The target is HpaR, the homoprotocatechuate degradation operon regulator from Burkholderiaceae.

Target sequence: MTGEFQHRNLPMLLLQAREAAMSVFRPILKRFSLTEQQWRIIRVLHDHPIGEMEAGQIAKECCILSPSLTGVLERMERDGLVQRVRPAQDQRKVVVSLSANSKALVARIGPLIEEQYRRIEDKIGIPRLNELCEVLDDLKTGIASVDPVGHGVVPERVAPPGLSAENDPLTDDDPEIETFAH

Starting minibinder: MNRYERAVLRWLKDNEPDVFYILLEMFKSGELSQDEVRFTLYEIADDLSDDEDFREFMRRVLQ

Every structure and outcome here is a computational prediction, and none comes from an assay.

## Round 1: positions 22, 43 and 46

Q: Are the binder mutations I to Q at position 22, E to Q at 43 and D to E at 46 together harmful or helpful to the complex?

A: Very helpful, by prediction, and this variant becomes the parent sequence. Q22 keeps isoleucine's contact with target P67 and adds hydrogen bonds to S66 and T70. Q43 still rests against target S68, but now also meets I64 and hydrogen-bonds with Q37 and the backbone of C63 and L65. E46 loses a salt bridge to target R157 and sits near the acidic E36 and E156. The new hydrogen bonds plausibly outweigh that cost, though no mutation is isolated.

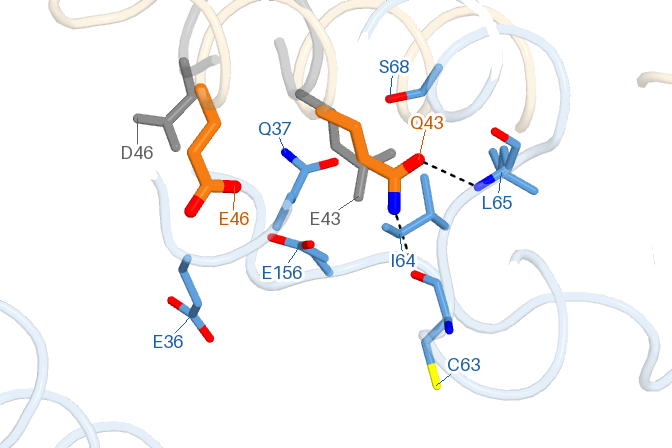
E to Q at 43 and D to E at 46, with old side chains gray, new ones orange, and target residues, including E36, Q37 and L65, blue. These views use one predicted model apiece and draw its polar contacts as dashes; some don't hold up in repeat predictions, and the text doesn't count them.

## Round 2: position 43

Q: Does Q to E at position 43 improve binding?

A: No, predicted binding is worse, so Q43 stays. Glutamate hydrogen-bonds to target Q37 and gains a salt bridge with R157, but loses the bonds to C63 and L65. The likely reason is that an amide can donate hydrogen bonds to backbone carbonyls, while a carboxylate cannot.

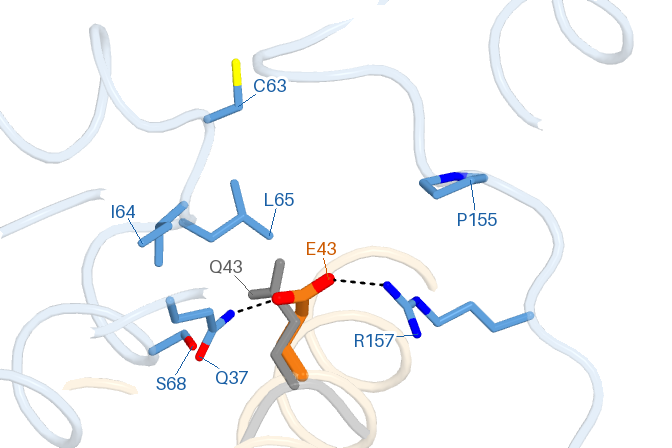
Q to E at 43, beside target Q37, C63, L65 and R157.

## Round 3: positions 16, 18 and 22

Q: Would a variant with E to M at position 16, D to S at 18 and Q to M at 22 bind better or worse than the parent sequence?

A: Far worse, in the prediction. The mutations remove acids near target E74, but also the groups that pair with R75 and hydrogen-bond to S66 and T70. The variant cannot be placed reliably, so its contacts are unknown.

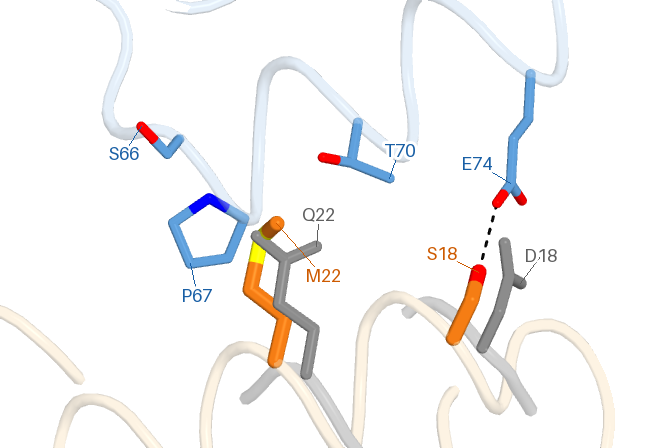
Q to M at 22 and D to S at 18, with target S66, P67, T70 and E74.

## Round 4: positions 23 and 47

Q: Are L to I at position 23 and D to F at 47 harmful or helpful?

A: They are predicted to be very harmful, leaving the binder's placement uncertain. In the parent sequence, L23 lies against target P67 and F180, while D47 hydrogen-bonds to target T35 and pairs with R75. Phenylalanine can make neither polar link, which may explain the loss.

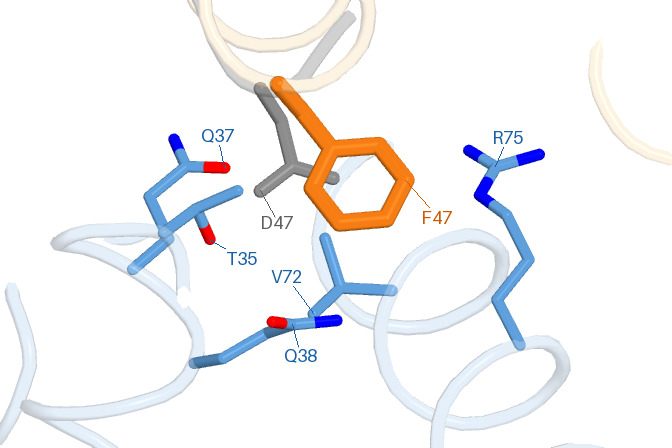
D to F at 47, near target T35, V72 and R75.

## Round 5: position 39

Q: Does F to L at position 39 improve binding?

A: Yes, computed binding improves, and L39 is carried forward. Phenylalanine leans on target P155, whereas leucine only brushes L65. A smaller side chain may fit more easily, but the contacts alone do not explain the gain.

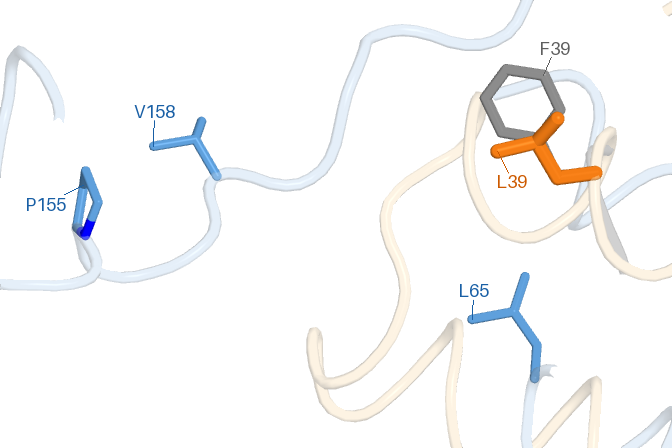
F to L at 39, with target L65, P155 and V158.

## Round 6: positions 23 and 34

Q: Would a variant with L to I at position 23 and Q to F at 34 bind better or worse?

A: Better, as modelled, and both mutations join the parent sequence. I23 keeps the contacts with target P67 and F180. F34 gives up a hydrogen bond to the backbone of target F180 and only grazes that residue, so the gain has no obvious source. Since I23 is acceptable here, F47 looks the likelier cause in round 4.

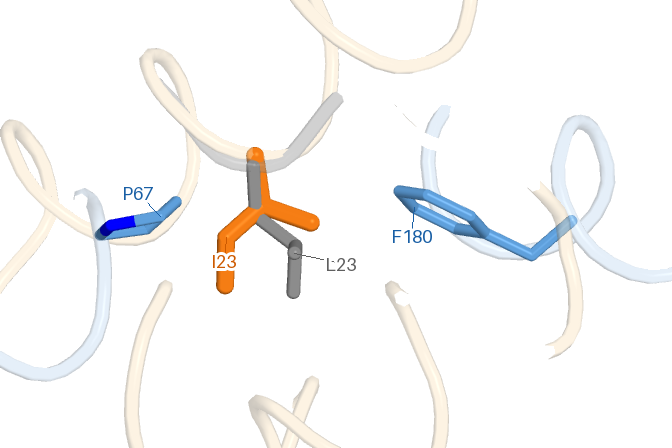
L to I at 23, with target P67 and F180.

## Round 7: position 13

Q: Is K to R at position 13 harmful or helpful?

A: Neither; the prediction is roughly neutral, and K13 stays. Both side chains form salt bridges with target D174 and E176, suggesting that either positive group serves this acidic patch.

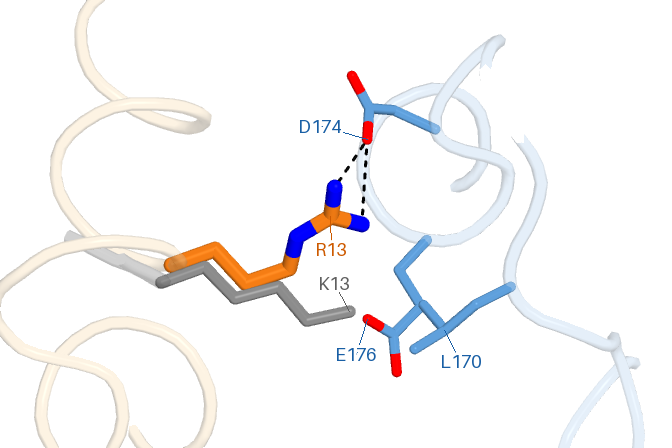
K to R at 13, near target D174 and E176.

## Round 8: position 40

Q: Does T to L at position 40 improve binding?

A: No, it makes predicted binding far worse. Threonine sits against target P67 and S68, while the leucine variant has no dependable placement. The larger side chain may crowd that spot.

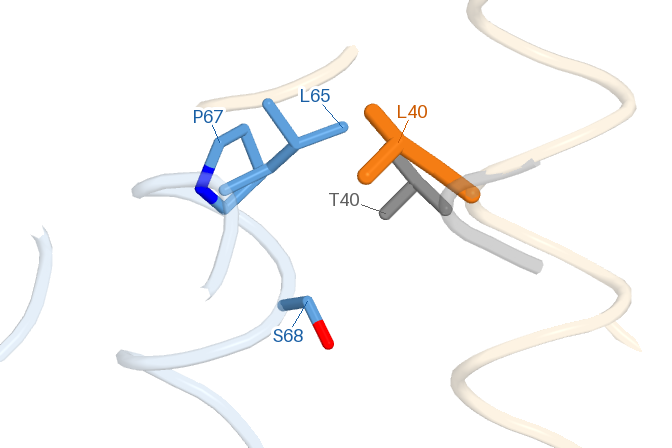
T to L at 40, beside target L65, P67 and S68.

## Round 9: positions 2, 43 and 47

Q: Would a variant with N to Y at position 2, Q to M at 43 and D to K at 47 bind better or worse?

A: It is expected to bind far worse, and its arrangement is unresolved. N2 has no stable contact to lose. Methionine, however, lacks the hydrogen-bonding amide of Q43, and lysine reverses the charge that pairs with target R75. Either could be costly.

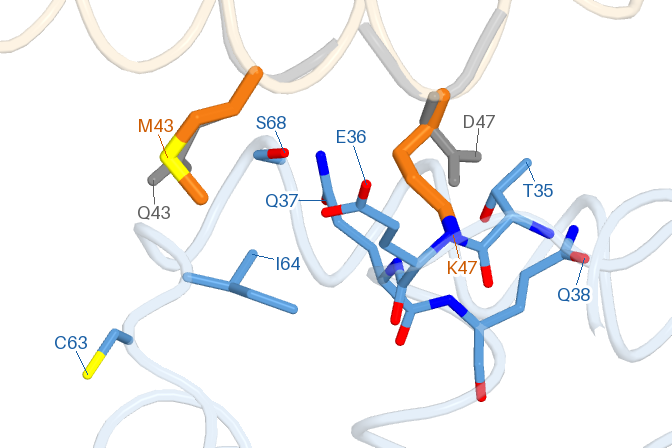
Q to M at 43 and D to K at 47, laid onto the earlier design's pose, near target T35, Q37 and C63.

## Round 10: positions 16 and 34

Q: Are E to M at position 16 and F to Q at 34 harmful or helpful?

A: Very harmful, by prediction. Q34 regains its bond to the backbone of target F180, while M16 trades the salt bridge with target R75 for contact with G71. Binder Q22 and Q43 also lose their bonds to target S66 and C63, respectively, hinting at a wider shift that cannot be assigned to either mutation.

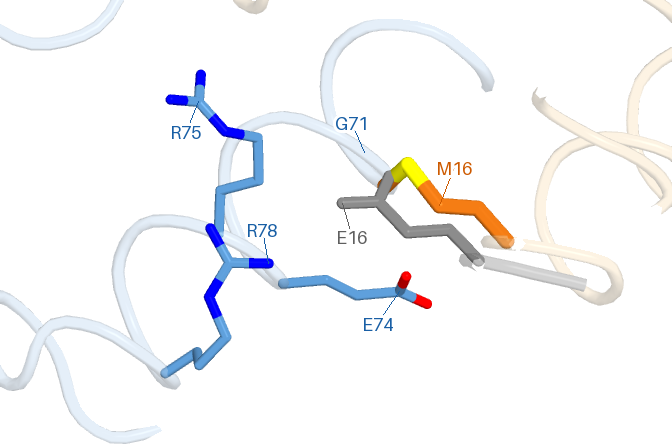
E to M at 16, with target G71, E74 and R75.

## Round 11: positions 2, 22 and 23

Q: Do N to V at position 2, Q to N at 22 and I to M at 23 improve binding?

A: No, modelled binding is far worse. V2 gains contact with target E166, and M23 still meets target P67 and F180. N22 loses the hydrogen bonds to target S66 and T70, perhaps because asparagine is too short, though the other mutations may also contribute.

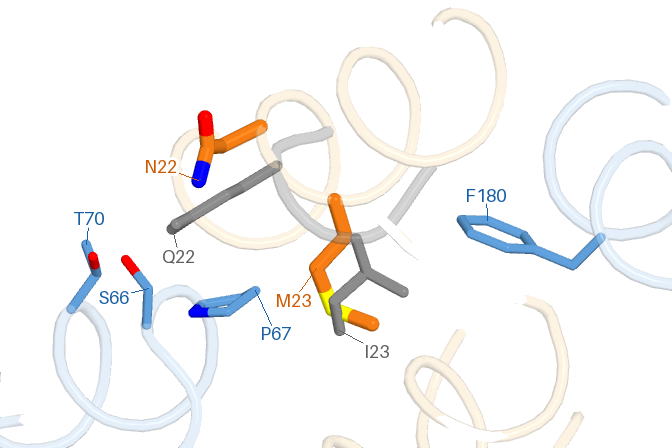
I to M at 23 and Q to N at 22, with target S66, P67, T70 and F180.

## Round 12: position 40

Q: Would a variant with T to W at position 40 bind better or worse?

A: Far worse, as computed, with no trustworthy bound arrangement. Like leucine, tryptophan adds bulk and removes a hydroxyl, so the site beside target P67 and S68 seems to prefer something small, possibly polar too.

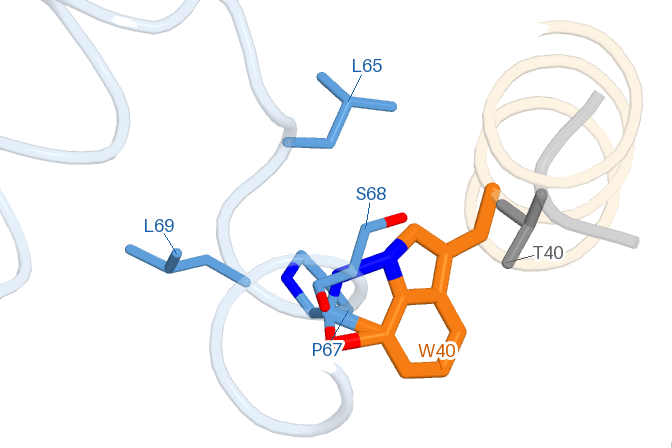
T to W at 40, near target P67, S68 and L69.

## Round 13: positions 23 and 50

Q: Are I to V at position 23 and D to T at 50 harmful or helpful?

A: The predicted harm is large. V23 still reaches target P67 and F180, but T50 loses the salt bridge to target K30 and only skims T35. Lost charge pairing, a smaller hydrophobic side chain, or both could be responsible.

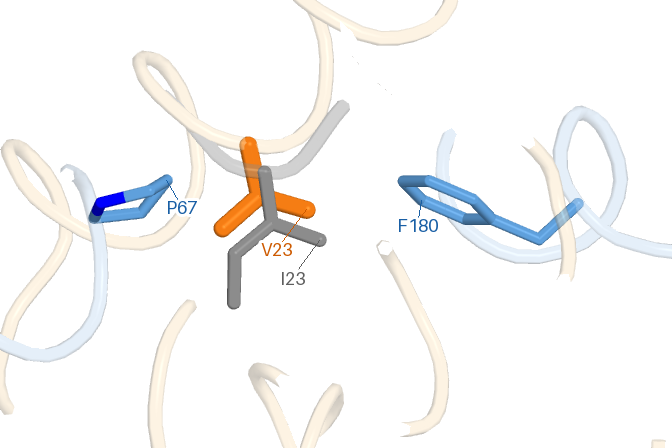
I to V at 23, with target P67 and F180.

## Round 14: position 37

Q: Does V to N at position 37 improve binding?

A: No, expected binding is far worse, and the variant cannot be positioned with confidence. Valine lies against target F180, whose aromatic ring probably offers a polar amide little in return for shedding water.

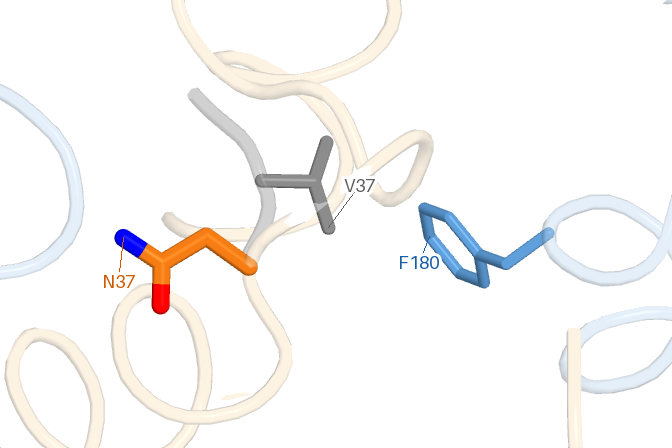
V to N at 37, laid onto the earlier design's pose, beside target F180.

## Round 15: positions 1 and 9

Q: Would a variant with M to H at position 1 and L to M at 9 bind better or worse?

A: Neither; predicted binding is about the same, and the parent sequence stands. H1 keeps the contact with target F180, and M9 those with target I177 and F180, so these positions appear to allow some variation.

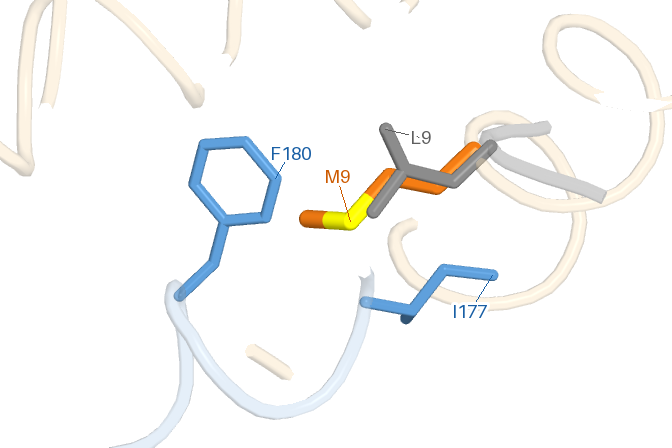
L to M at 9, with target I177 and F180.

## Round 16: positions 16 and 43

Q: Are E to M at position 16 and Q to E at 43 harmful or helpful?

A: Very harmful, as modelled. M16 touches target G71 and E74 but cannot pair with R75. E43 hydrogen-bonds to target S68 instead of Q37, C63 and L65, and binder Q22 loses its bond to target S66. This fits round 2, although M16 is never tested alone.

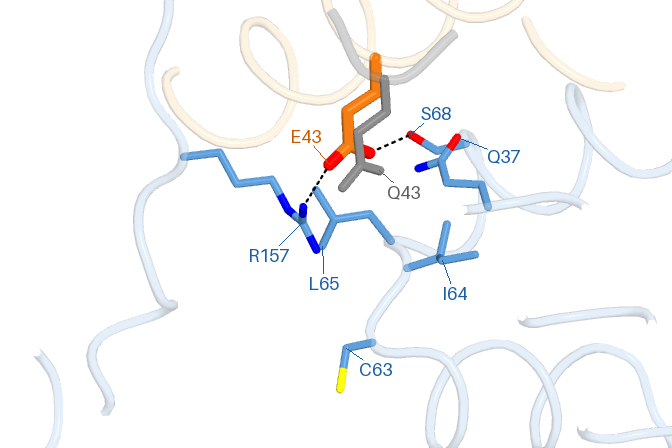
Q to E at 43, with target Q37, C63, L65, S68 and R157.

## Round 17: positions 19 and 22

Q: Do V to W at position 19 and Q to W at 22 improve binding?

A: No, computed binding is far worse. V19 rests on target P67 and T70, whereas W19 bonds to the P67 backbone and meets G71. W22 lies against target P67 and T70 without glutamine's hydrogen bonds. Binder E16 and I23 lose target R75 and P67, respectively, suggesting that the big rings displace their neighbours.

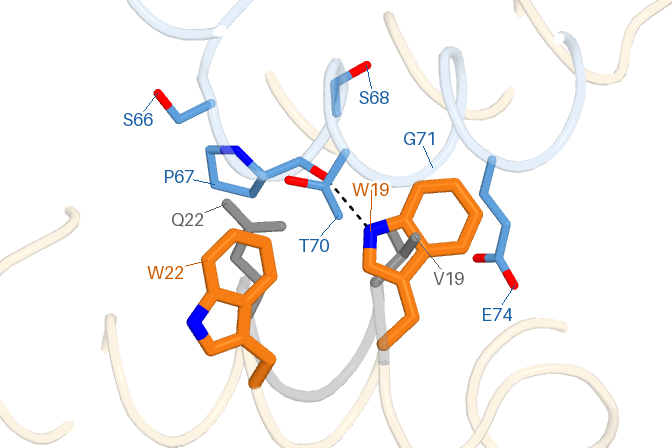
V to W at 19 and Q to W at 22, near target S66, P67, T70 and G71.

## What this target wants

The best design overall comes from round 6 and is predicted to bind far better than the start. It carries the new residues Q22, I23, F34, L39, Q43 and E46.

Final sequence: MNRYERAVLRWLKDNEPDVFYQILEMFKSGELSFDEVRLTLYQIAEDLSDDEDFREFMRRVLQ

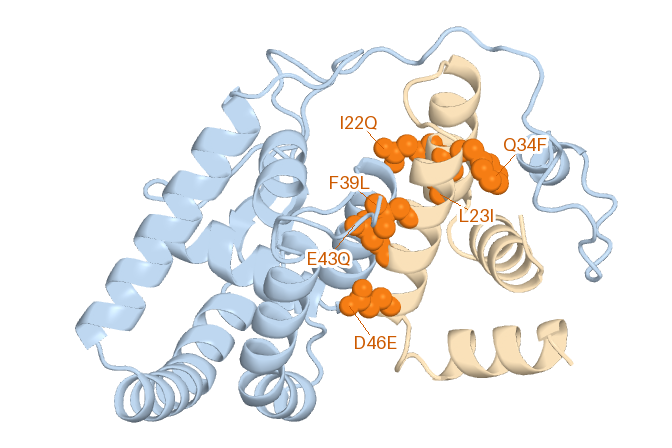
The final complex, with the target pale blue, the binder pale orange and side chains that differ from the start as orange spheres.

The predictions favor glutamine at binder positions 22 and 43, hydrogen-bonding along the target stretch from C63 to T70, with the cleanest evidence at 43. Nearby, they favor a small threonine at 40 and leucine over phenylalanine at 39. Target F180 suits hydrophobic partners, notably binder V37, alongside L9, I23, L24 and F27.

They also favor complementary charges: lysine or arginine at 13 for target D174 and E176, and acids at 16 and 47 for target R75 and at 50 for K30, although those acids are only replaced in combination with other mutations. The changes to avoid are bulk at 40, paired tryptophans at 19 and 22, a polar amide at 37, and loss of either glutamine's hydrogen bonds.